Interviewer: The target is a phage protein from Bartonella, with this sequence: MKKRKKRGRPRVVGQIREPNGRISRAKKPREPVDQLTLEMRAKRYGVSIQEAKNPLMGTYVGRLYLLEKKINQDQYDASQQYIQVLNNYRCAKGLPGAVYDEMPTSSDDREREQWVEIATDRYEAVQEVIREAQGLYRQYNLHAALQYIVIEDQPMDHLVNSLRIALNALQKYFSQQH

The starting minibinder is: QEEALRQLLALVERIYERLAPEDRELFLRYAALHIRHAEEYAGGDDEEYAEDLGYLAGHFTAFLEEARRKRAQ

Designer: Every structure and binding effect here is computed rather than measured.

Interviewer: The first trial swaps Y to D at position 41, in binder helix 2. The tyrosine lies against target R131, Q134, G135 and H143, with hydrogen bonds to R131, R138 and H143. Which way, if any, does binding move?

Designer: Sharply downward, by prediction. No reliable pose emerges, but losing the ring's broad contact probably costs this design its grip. The starting design remains the template, our best so far.

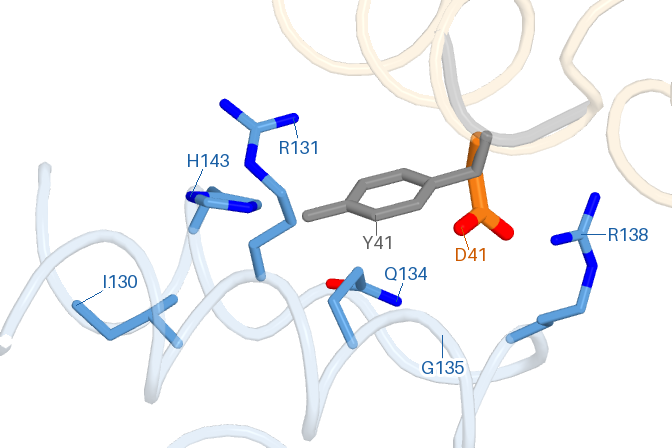
Y to D at position 41 is overlaid on the template pose, old side chain gray and new orange, with target residues including R131, R138 and H143 in blue. Each close-up shows one of several predicted models, with close polar atoms joined by dashes; a bond that most other predictions lack is treated as absent in the text.

Interviewer: Take A to L at position 62, in helix 3, where alanine touches target H158. Does the variant retain, exceed or fall short of the template's binding?

Designer: It is predicted to fall short. Its placement is uncertain; leucine may be too bulky beside H158.

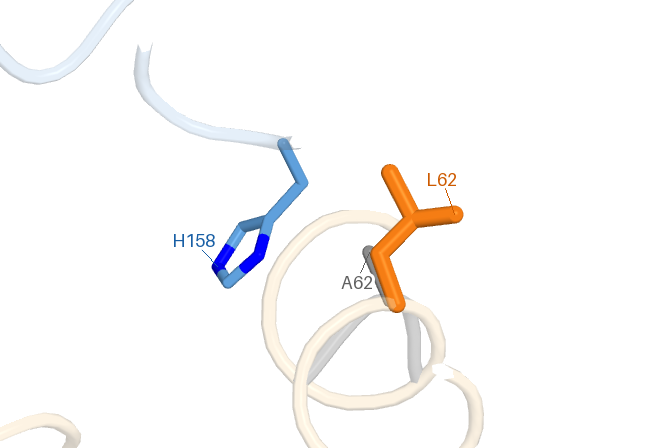
A to L at position 62 is overlaid beside target H158.

Interviewer: Binder K70, in helix 3, hydrogen-bonds to the backbone of target P155. What's the verdict on K to Y at position 70?

Designer: Unfavorable, with much weaker predicted binding and no dependable pose. A rigid ring probably cannot reach that backbone carbonyl as flexible lysine does.

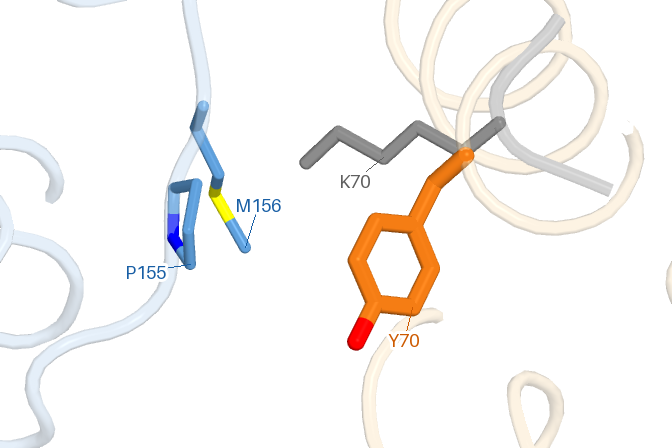
K to Y at position 70 is overlaid near target P155 and M156.

Interviewer: Binder H59, in helix 3, touches target Y140 and hydrogen-bonds to the Q139 backbone. True or false: H to S at position 59 weakens binding.

Designer: False, predicted binding strengthens, and S59 joins the template. Serine only grazes target H158, so the contacts don't explain the gain.

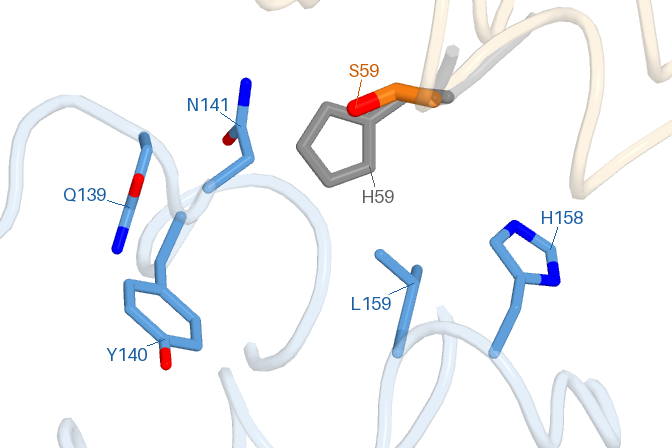
H to S at position 59 appears with target Q139, Y140, N141 and H158.

Interviewer: Binder E66, in helix 3, rests against target M156 and D157, hydrogen-bonding to the D157 and H158 backbones and the H158 side chain. Where does E to Q at position 66 send binding?

Designer: Far downward in the model, with no trustworthy pose. Glutamine removes the charge and turns an acceptor into a donor, which likely disrupts those bonds.

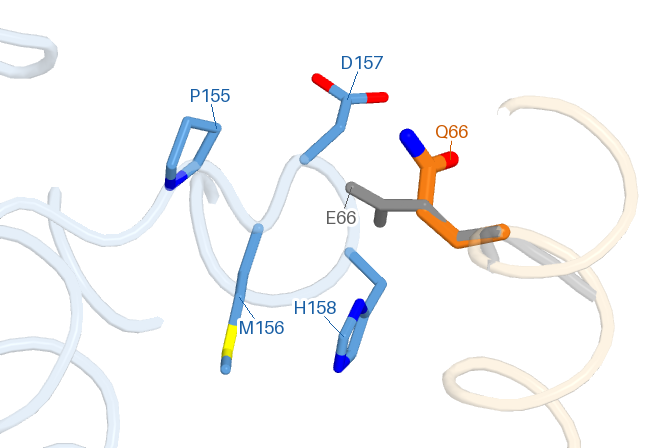
E to Q at position 66 is overlaid near target M156, D157 and H158.

Interviewer: Consider L to F at position 33, in helix 2, where leucine contacts target A144, Q147 and Y148. Does it match, exceed or trail the template?

Designer: It exceeds it in predicted binding, so F33 is kept. The ring holds those contacts and adds target H143, probably filling the site better. Elsewhere, binder S59 replaces H34 in bonding to target N141. Binder H34 and E51 gain contact with target A144 and R138 respectively, while binder Y30 leaves target L159.

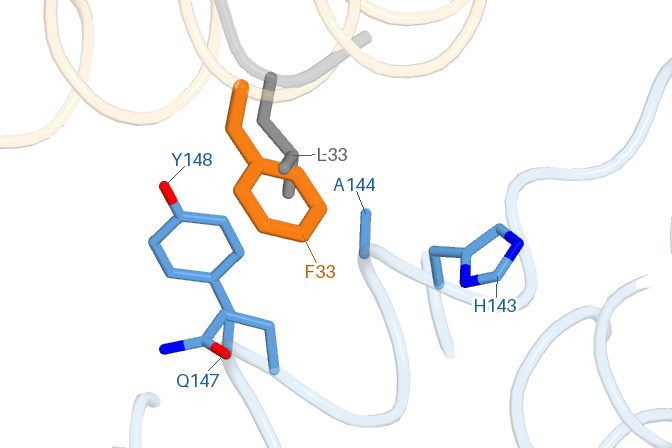
L to F at position 33 appears among target H143, A144, Q147 and Y148.

Interviewer: Binder E51, in helix 3, now leans on target R138 and forms a salt bridge with it. What's the verdict on E to Y at position 51?

Designer: Unfavorable: computed binding is far weaker. The pose is unresolved, but neutral tyrosine cannot supply the charge pairing, a likely cause.

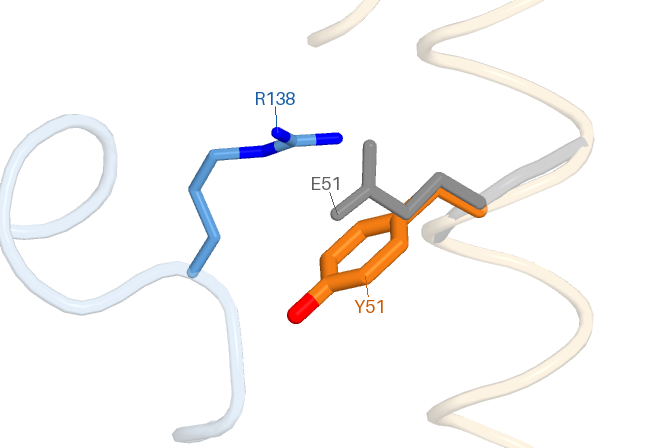
E to Y at position 51 is overlaid beside target R138.

Interviewer: Binder R29, in helix 2, has a salt bridge to target E152 and a backbone hydrogen bond to target Y148. True or false: R to M at position 29 weakens binding.

Designer: True, and the predicted loss is large. No convincing pose results. Methionine could still make the backbone bond, so I suspect the missing positive charge.

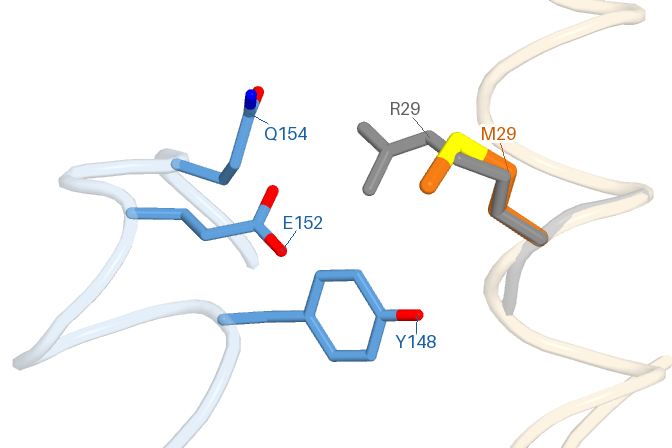
R to M at position 29 is overlaid near target Y148, E152 and Q154.

Interviewer: Binder F33 sits against target H143, A144, Q147 and Y148. In what direction does F to Y at position 33 move binding?

Designer: Steeply downward, the model says, without settling on a pose. The added hydroxyl may lack room or a hydrogen-bond partner in a site that accepts nonpolar leucine and phenylalanine.

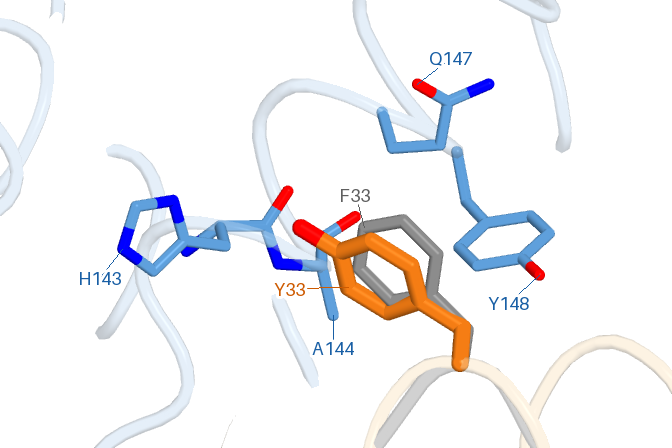
F to Y at position 33 is overlaid among target H143, A144, Q147 and Y148.

Interviewer: In the current template, Y41 touches target R131 and G135 and hydrogen-bonds to the G135 backbone. Does Y to D at position 41 retain, exceed or fall short of this template's binding?

Designer: It far exceeds it, by prediction, and D41 is carried forward. Aspartate hydrogen-bonds to target H143, while binder E51 loses its packing against target R138 but keeps the salt bridge. With S59 and F33 present, tyrosine already has a looser hold and no bond to H143, so replacing it may cost less than in the starting design. Neither swap alone can be credited for the reversal.

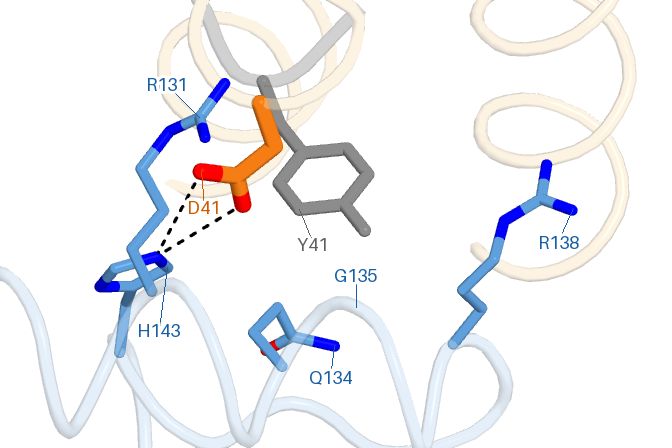
Y to D at position 41 appears with target R131, G135, R138 and H143.

Interviewer: Binder S59 now hydrogen-bonds to target N141. What's the verdict on S to H at position 59?

Designer: Unfavorable, with weaker expected binding. Histidine regains target Y140 and the Q139 backbone but gives up N141. The smaller residue seems to fit this loop better.

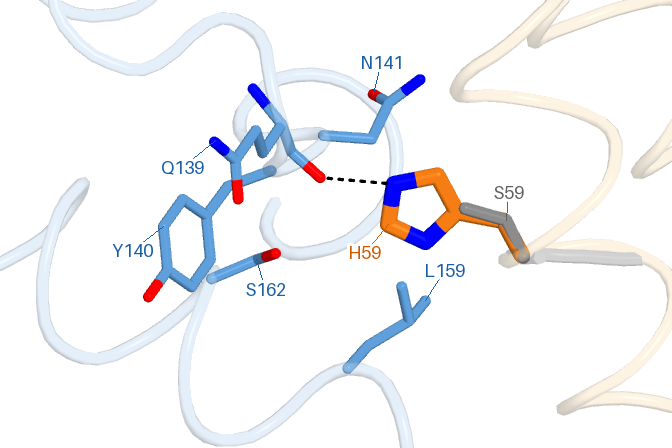
S to H at position 59 appears with target Q139, Y140 and N141.

Interviewer: Binder E66 still contacts target M156, D157 and H158. True or false: E to Q at position 66 weakens this template's binding.

Designer: True, modelled binding drops a long way. Glutamine keeps M156 and bonds to the D157 backbone and H158 side chain, but loses the H158 backbone bond, plausibly for lack of a second acceptor. Binder Y30 and F63 also slip off H158, and binder L26 off target Q154. A new salt bridge from binder R69 to target D157 doesn't compensate.

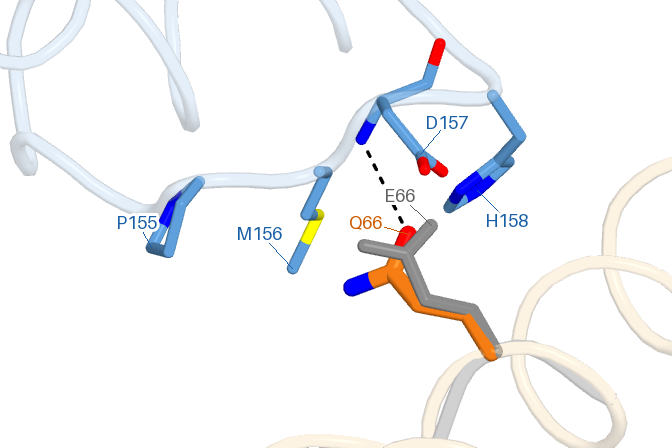
E to Q at position 66 appears in the variant's pose with target M156, D157 and H158.

Interviewer: Binder Y55, in helix 3, lies against target R138 and Q139. Which way does Y to Q at position 55 take binding?

Designer: Far downward, as computed. Glutamine makes no lasting target contact and the pose shifts, suggesting that the ring's flat face helps seat the binder.

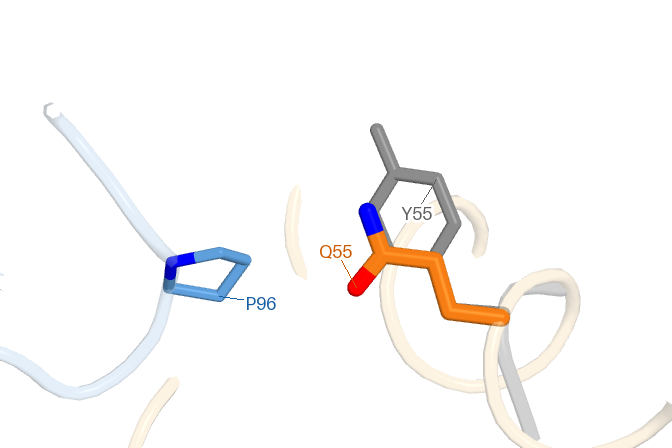
Y to Q at position 55 appears in the variant's pose with target P96.

Interviewer: And Y to E at position 55, replacing that same ring beside target R138 and Q139: does it match, beat or trail the template?

Designer: Its predicted binding trails far behind, with no reliable pose. Even beside an arginine, a negative charge apparently cannot replace the aromatic surface.

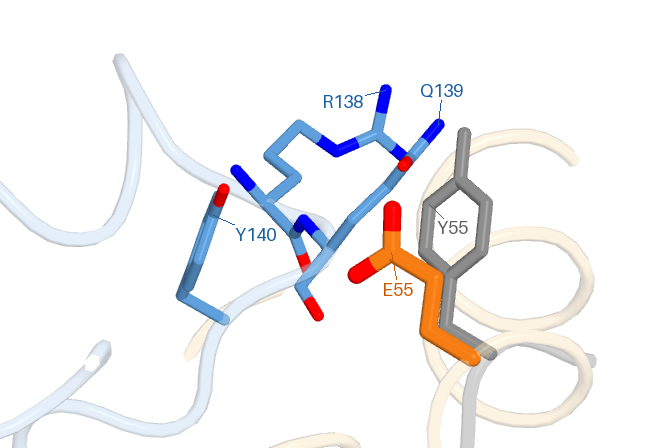
Y to E at position 55 is overlaid near target R138, Q139 and Y140.

Interviewer: Binder H37, in helix 2, touches target H143. What's the verdict on H to Q at position 37?

Designer: Indifferent: predicted binding hardly changes, and the template keeps H37. Glutamine preserves the contact and adds a hydrogen bond to H143, perhaps worth no more than the bonds to water it replaces.

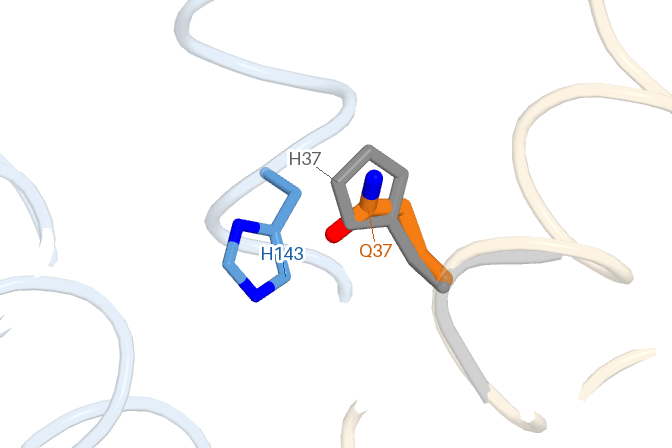
H to Q at position 37 appears beside target H143.

Interviewer: True or false: E to G at position 66, where glutamate meets target M156, D157 and H158, weakens binding.

Designer: True, it is predicted to be far weaker. Glycine holds no stable contact, binder Y30 and F63 lose their packing against target H158, and binder L26 leaves target Q154. As with glutamine, the carboxylate's absence seems to loosen the whole patch, and glycine may also destabilize the helix.

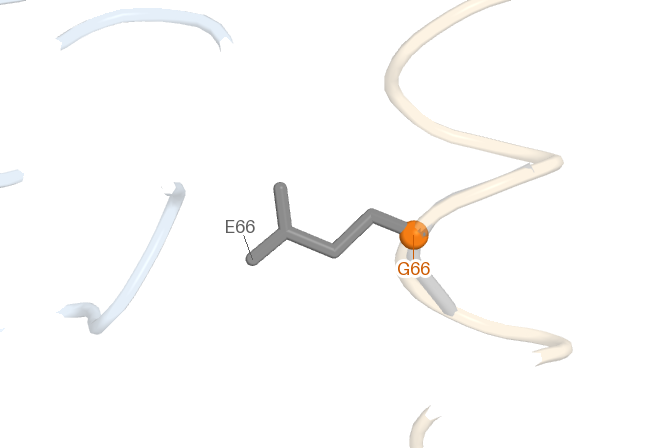
E to G at position 66 appears with no target residue close enough to draw.

Interviewer: Which design ranks best overall?

Designer: The one with F33, D41 and S59, which has a confidently modelled interface and far better predicted binding than the start: QEEALRQLLALVERIYERLAPEDRELFLRYAAFHIRHAEEDAGGDDEEYAEDLGYLAGSFTAFLEEARRKRAQ

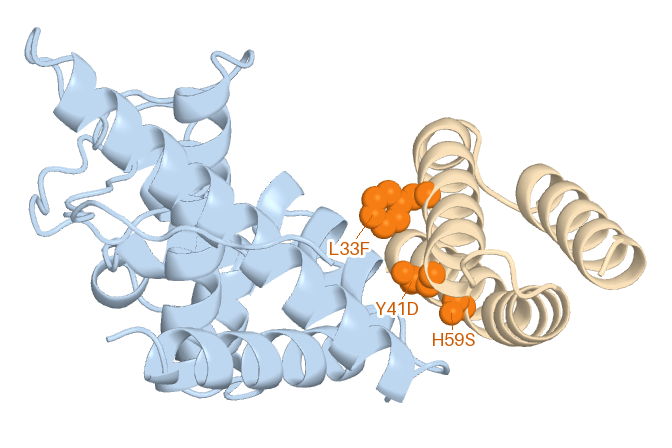
The final complex shows the target in pale blue and the binder in pale orange, with side chains that differ from the start as orange spheres.

Interviewer: What does this target want from a binder?

Designer: On binder helix 2, the predictions favor a positive R29 opposite target E152 and a nonpolar ring at 33 against target H143, A144, Q147 and Y148. Histidine and glutamine serve about equally at 37. Aspartate at 41 suits target H143 with F33 and S59 in place, but is disfavored in the starting design.

On helix 3, they favor an acidic E51 and an aromatic Y55 at target R138, a small polar serine at 59 near target N141, and a compact alanine at 62. Binder E66 supplies a carboxylate for target D157 and H158, and binder K70 a flexible donor for the target's P155 backbone.

They argue against removing the charges at binder positions 29, 51 and 66, putting tyrosine at 33 or 70, adding bulk at 59 or 62, and trading the ring at 55 for a flexible polar side chain.